User: The target is a barstar (barnase inhibitor) domain-containing protein from an unclassified Paenibacillus.

Target sequence: MKEVLINDSYYIGFEGEPEIVFMYESLIGRHELRLWNGYFETFLDCLLEQVPVQNVILHEYYIHEGWYDESPWEIQDVEGALQLFKSFAVRELKEDENRASENITAMLPLLSVDIITFLEQANESGSRVFIIYD

Starting nanobody binder, numbered sequentially along its chain: QVQLVESGGGLVQAEGSLRLSCLVSGDGFSSNTVGWYRQAPGKQREFVARIFSGGITDYADSVRGRFTISKDNSKKTLYLQMGSLQPEDTAVYYCRLSGRGLYWGQGTQVTVSS

Co-folded model of the target and the binder:
């Protein structure tokens, strides 16, 4: 039997808005982390101000390709993605009083932890991981 | 290539109003997040307002209620209606297109005199 395990905590309240879905399939079923695209873009914008554009996820976002061009889009280097998102989870936003609204910015540390956890679980199951833009 | 050209800046007295425009050439205006940032002399660039790709708007607390961001997809133009201007709003205002290589315009100067 195949289950669908969904964490949509970051999409509730944004129904009808563009969505990002992190996805992998394991033996027990399909796993999804769903988030409002605005949260994801704000998160990546913060990373771009703090980290050189070397990770593939940041690069594809930067040039508006990747999941914007082809969805589902496979994360080829899950370890590199983990390193990227872990750099945010270790760093608090420092000079962010006017970089984004407080209600959006407050969600980013929580989102970062959940993305990291999701990718770690996919890695442990040996699964390919995708970003879906809808 | 994407190019962004800001206009509409100038000198205005406190409590005055200005409307900034940003013309975006190239693809992706309607499908990307677009926004305004500003930089006062000797300070870091700061967020002002943005429109996410789905239409939700976001404002810095310092401008909420005074500034209104909007866009016209057919004209590929982003707007910022600035009201109740204060001397602290004096800065170069930049428009930005996210997800397309952090494109910035050259900026337009807004000066608010007391």
């Amino acid at each position: 039997m195949k289950e669908v395990l969904i964490n949509d905590s970051y999409y509730i309240g944004f129904e009808g808005e563009p969505e990002i879905v992190f996805m992998y399939e394991s033996l027990i079923g399909r796993h999804e982390l769903r988030l409002w695209n605005g949260y994801f873009e704000t998160f990546l914008d913060c990373l771009l101000e703090q980290v050189p554009v070397q990770n593939v996820i940041l690069h594809e976002y930067y040039i508006h390709e990747g999941w914007y061009d082809e969805s589902p889009w496979e994360i080829q280097d899950v370890e590199g993605a983990l390193q990227l998102f872990k750099s945010f989870a270790v760093r608090e936003l420092k000079e962010d009083e006017n970089r984004a609204s407080e209600n959006i910015t407050a969600m980013l540390p929580l989102l970062s932890v959940d993305i990291i956890t999701f990718l770690e679980q996919a890695n442990e199951s040996g699964s390919r991981v995708f970003i879906i833009y809808d | 290539q994407v190019q962004l050209v800001e206009s509409g800046g100038g000198l205005v007295q406190a409590e005055g109003s200005l409307r900034l425009s940003c013309l975006v050439s190239g693809d992706g205006f309607s499908s990307n997040t677009v926004g305004w940032y500003r930089q006062a002399p000797g300070k870091q660039r700061e967020f002002v307002a943005r429109i996410f790709s789905g239409g939700i708007t976001d404002y810095a607390d310092s401008v909420r209620g005074r500034f209104t961001i909007s866009k016209d997809n057919s004209k590929k133009t982003l707007y910022l209606q600035m009201g109740s201007l204060q001397p602290e709003d004096t800065a170069v205002y930049y428009c930005r297109l996210s997800g397309r290589g952090l494109y910035w315009g050259q900026g337009t100067q807004v000066t608010v005199s007391s």

Model: All structures and binding outcomes here are computed predictions, with no experimental measurement behind them.

User: Is the binder's G54->S variant a stronger binder?

Model: No, it is predicted to be weaker. G54, in CDR2, grazes target E17 and P18, and with serine the model cannot place the binder reliably. There may be little room for a side chain in this orientation. The starting sequence remains the working design.

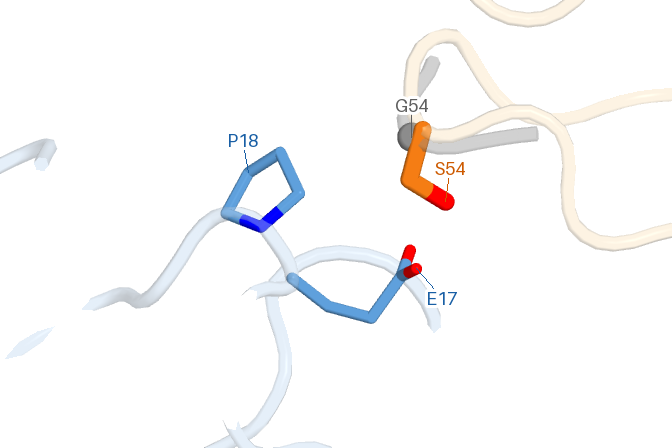
G54->S overlaid on the earlier pose, with the old residue gray, the new side chain orange and target E17 and P18 blue. Throughout, dashed lines are the polar contacts of just the one model drawn; some don't hold up in repeat predictions, and the text doesn't count them.

User: Is the I56->R variant worse at binding than the working design?

Model: Yes, it is predicted to be worse, so I56 stays. This CDR2 isoleucine rests against target F14, E17 and W36, whereas arginine yields no dependable complex. A long, charged side chain probably suits that largely aromatic patch poorly, even with an acid nearby.

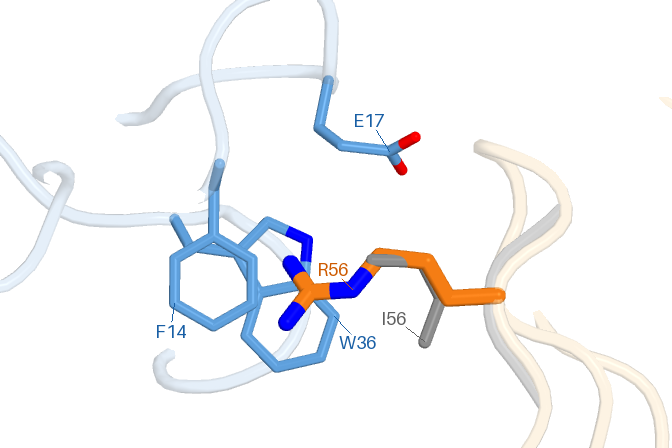
I56->R overlaid on the earlier pose, with target F14, E17 and W36.

User: Suppose I56->F + S98->M were introduced. What would happen to binding?

Model: It is expected to weaken, and neither mutation is kept. I56 starts against target F14, E17 and W36, while S98 in CDR3 has no consistent partner. The variant has no reliable placement. Phenylalanine may be the wrong shape, but this trial cannot separate the two mutations.

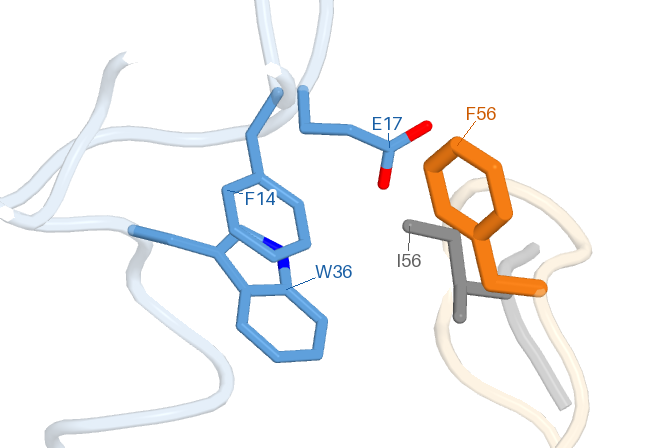
I56->F overlaid on the earlier pose, with target F14, E17 and W36.

User: Does I56->R + L102->V make a stronger binder?

Model: No, predicted binding is weaker, and both are dropped. Beforehand, I56 covers the aromatic patch and L102 in CDR3 leans on target Y62; afterwards, the binding mode is uncertain. Arginine is already unfavorable alone, so valine's own effect is unknown.

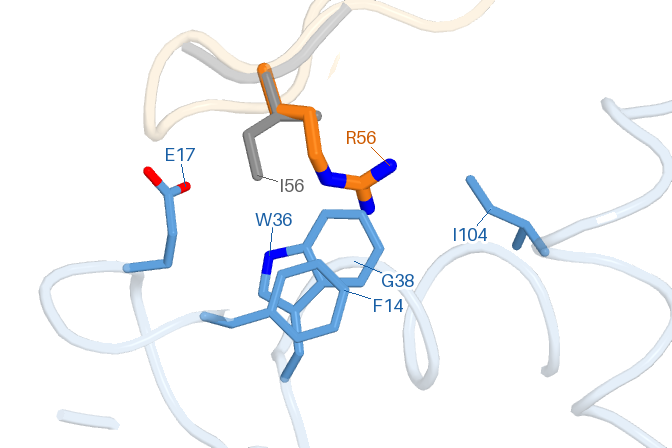
I56->R overlaid on the earlier pose, with target F14, E17, W36, G38 and I104.

User: Is G54->D worse at binding than the working design?

Model: No, it is predicted to be about equivalent. The binder adopts a different pose, trading glycine's light touch on target E17 and P18 for a salt bridge from aspartate to target K86. That rearrangement brings no clear gain, so G54 stays.

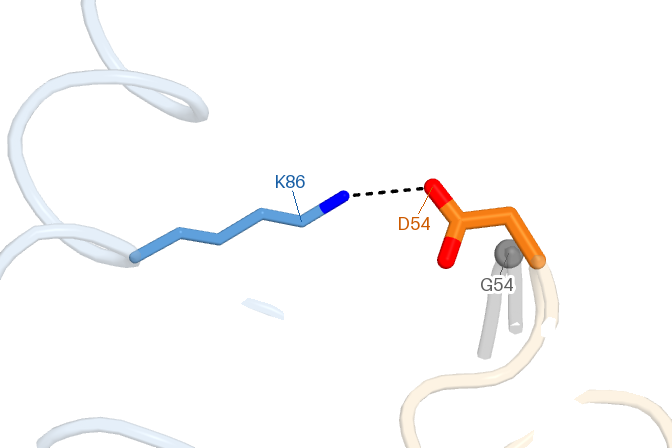
G54->D with target K86, the old binder overlaid on the new pose.

User: What would happen to binding with D58->V?

Model: The prediction is that it weakens, so D58 stays. This CDR2 aspartate hydrogen-bonds to target S101, including its backbone, and sits against S101 and I104. The valine variant has no convincing pose, plausibly because its side chain cannot form those bonds.

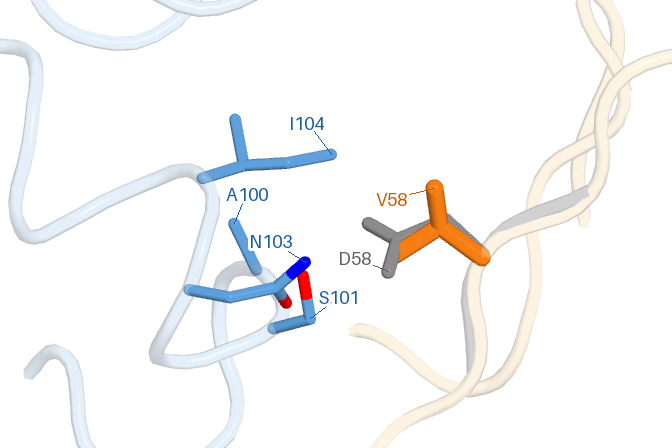
D58->V overlaid on the earlier pose, with target A100, S101, N103 and I104.

User: Is the G99->Y variant a stronger binder?

Model: Yes, it is predicted to be far stronger and becomes the working design. The backbone of G99, in CDR3, hydrogen-bonds to target H64, while tyrosine only brushes that residue. Binder R50 also loses its hydrogen bond to target T42. These contacts do not explain the gain.

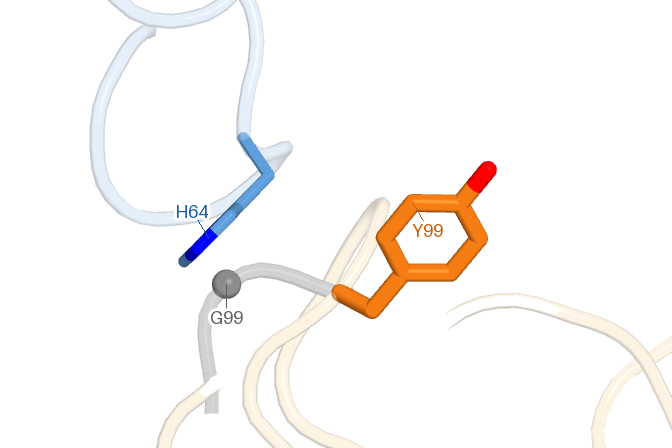
G99->Y with target H64, the old binder overlaid on the new pose.

User: Does G101->F bind worse than this working design?

Model: Yes, far worse in the prediction, so G101 stays. This CDR3 glycine makes a backbone-to-backbone hydrogen bond with target Y62, whereas phenylalanine merely skims Y62, I63 and H64. Binder L102 takes over the backbone bond, binder S98 settles against H64, and binder R50 switches its hydrogen bond from the target's R99 backbone to T42. The bulky ring seems to force a less favorable loop arrangement.

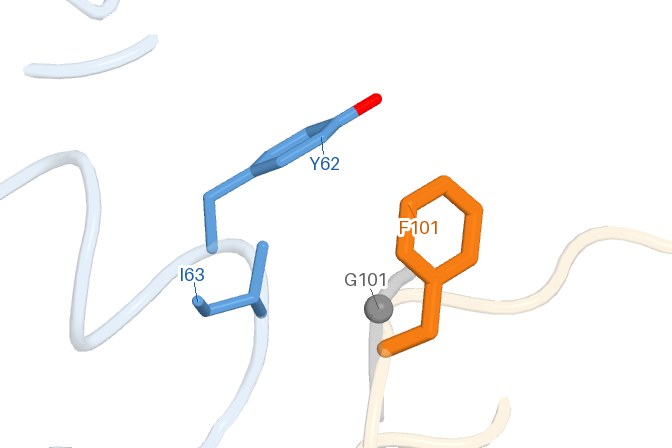
G101->F with target Y62 and I63.

User: Suppose L102->F were introduced. How would binding respond?

Model: It is expected to improve, and F102 joins Y99 in the working design. Leucine lies against target Y62 alone, while phenylalanine also reaches L48 and Y61. The broader ring probably covers this hydrophobic helical surface better. Binder Y99 now rests more fully on target H64 too.

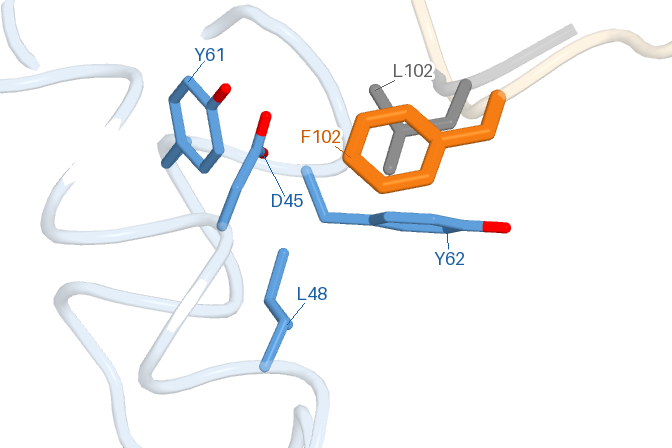
L102->F with target D45, L48, Y61 and Y62.

User: Does I56->R make this updated design a stronger binder?

Model: No, it is predicted to be much weaker and is discarded. Isoleucine's fit against target F14, E17 and W36 again gives way to an uncertain pose. The CDR3 gains apparently cannot compensate.

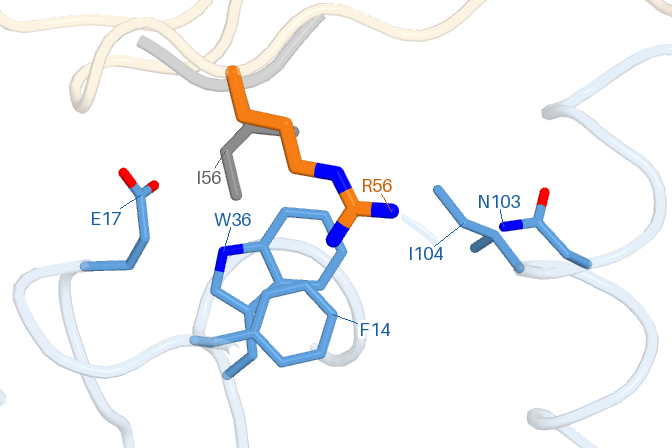
I56->R overlaid on the earlier pose, with target F14, E17, W36, N103 and I104.

User: Is F102->N worse at binding than the working design?

Model: Yes, computed binding is far worse, so F102 stays. Phenylalanine spans target L48, Y61 and Y62, but asparagine hardly reaches Y62. Although binder R50 regains its hydrogen bond to target T42, a small polar side chain likely leaves too much of the patch uncovered.

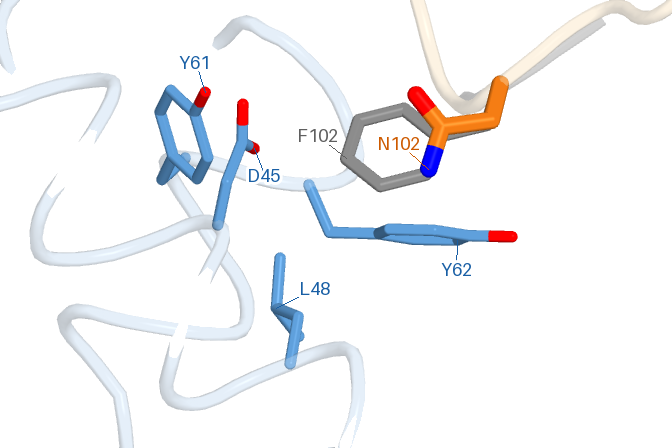
F102->N with target D45, L48, Y61 and Y62.

User: What would G54->W do to binding?

Model: It is expected to weaken it greatly, so G54 stays. Glycine just touches target E17 and P18, and tryptophan leaves no trustworthy pose. With serine also unsettling the complex and aspartate changing it, this orientation may need glycine's small size or backbone flexibility.

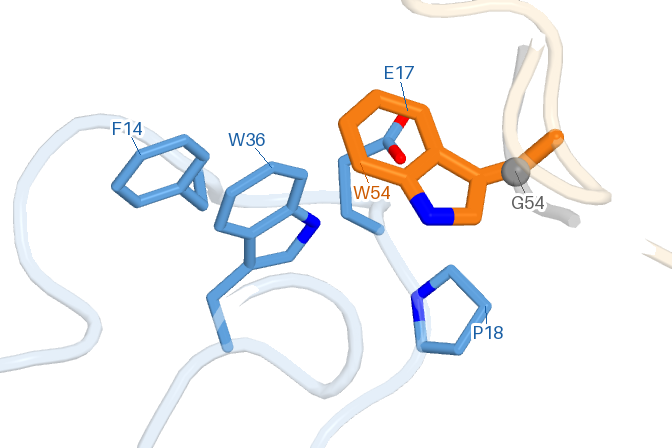
G54->W overlaid on the earlier pose, with target F14, E17, P18 and W36.

User: Is the F52->Y + Y59->H variant a stronger binder?

Model: Yes, it is predicted to be stronger, and both CDR2 mutations enter the working design. Y52 keeps phenylalanine's contacts with target W36, G38 and I104 and adds a hydrogen bond to T42. Position 59 only grazes target S101 before and after, and binder R50 loses a salt bridge with target D45. The added hydroxyl is a plausible contributor, but neither mutation is tested alone.

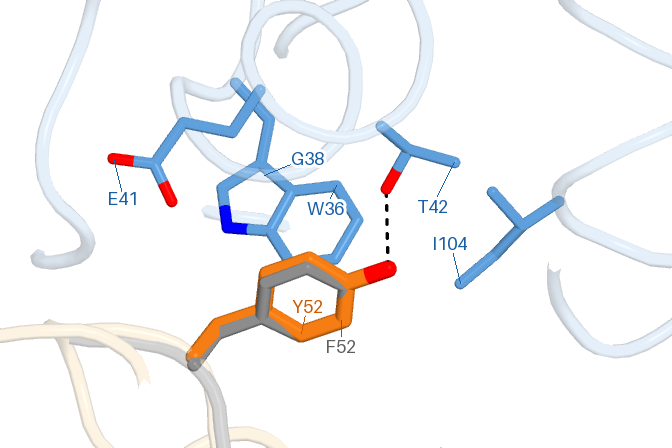
F52->Y with target W36, G38, E41, T42 and I104.

User: Does D58->R bind worse than the working design?

Model: Yes, it is modelled as far worse and is not kept. Aspartate's hydrogen bonds to target S101 and contact with I104 give way to no reliable complex. Arginine is longer and donates hydrogen bonds rather than accepting them, which probably mismatches this site.

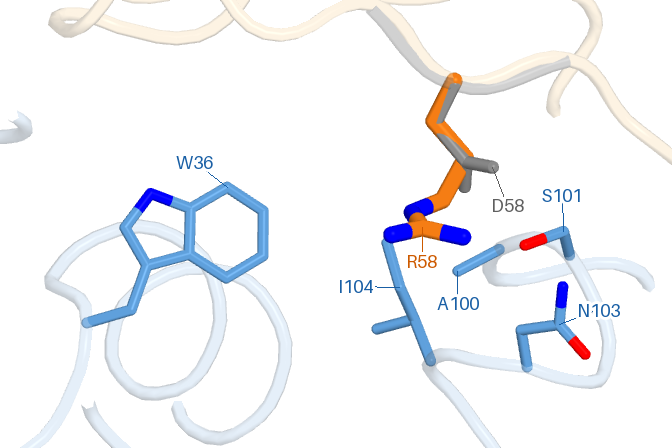
D58->R overlaid on the earlier pose, with target W36, A100, S101, N103 and I104.

User: Suppose D58->N were introduced. What would happen?

Model: Predicted binding weakens sharply, so D58 stays. Asparagine still lies against target I104 but loses the hydrogen bonds to S101. Also lost are a backbone hydrogen bond from binder F47 to target N98, binder R50's bond to the target's R99 backbone, and binder R100's salt bridge with target D69. Since asparagine is close in size, the carboxylate itself seems to matter.

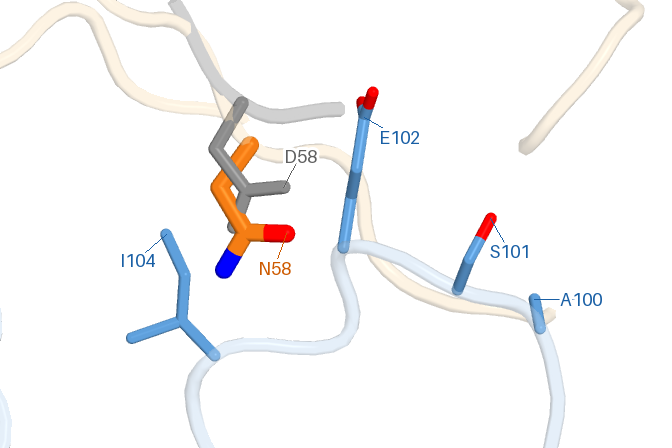
D58->N with target A100, S101, E102 and I104.

User: Which design comes out best overall?

Model: The one carrying F52->Y + Y59->H + G99->Y + L102->F, which has a confidently modelled interface and is predicted to bind far better than the start.

Final sequence: QVQLVESGGGLVQAEGSLRLSCLVSGDGFSSNTVGWYRQAPGKQREFVARIYSGGITDHADSVRGRFTISKDNSKKTLYLQMGSLQPEDTAVYYCRLSYRGFYWGQGTQVTVSS

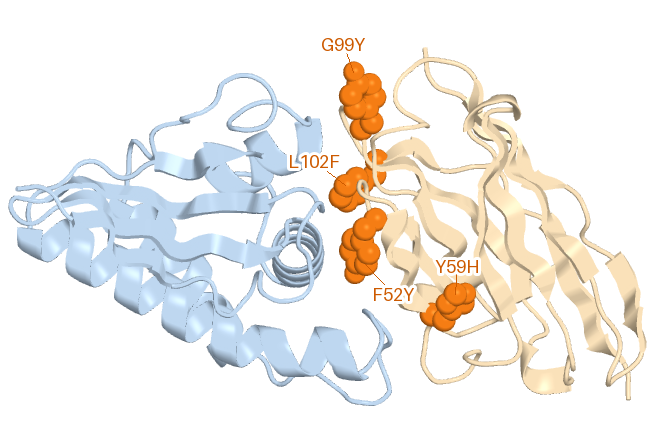
The whole final complex, with the target pale blue, the binder pale orange and side chains that differ from the start as orange spheres.

User: What does this target want from a binder?

Model: In CDR2, the predictions favor a branched hydrophobic I56 against target F14, E17 and W36, and the short acidic D58 bonded to target S101. They also favor aromatic Y52 against target W36, G38 and I104, though its benefit is seen only together with H59.

In CDR3, they favor tyrosine at 99 beside target H64, glycine at 101 for the backbone bond to target Y62, and a large hydrophobic ring at 102 across target L48, Y61 and Y62.

Other modelled contacts are untested by mutation. Binder R96 pairs with target D45, binder R100 with target E65 and D69, and framework F47 lies along target N98 to A100. In CDR1, N32 and T33 hydrogen-bond to target H64 and E41, respectively.

The predictions argue against arginine at binder position 56, replacing D58 even with asparagine, serine or tryptophan at 54, a bulky ring at 101, and a small polar side chain at 102.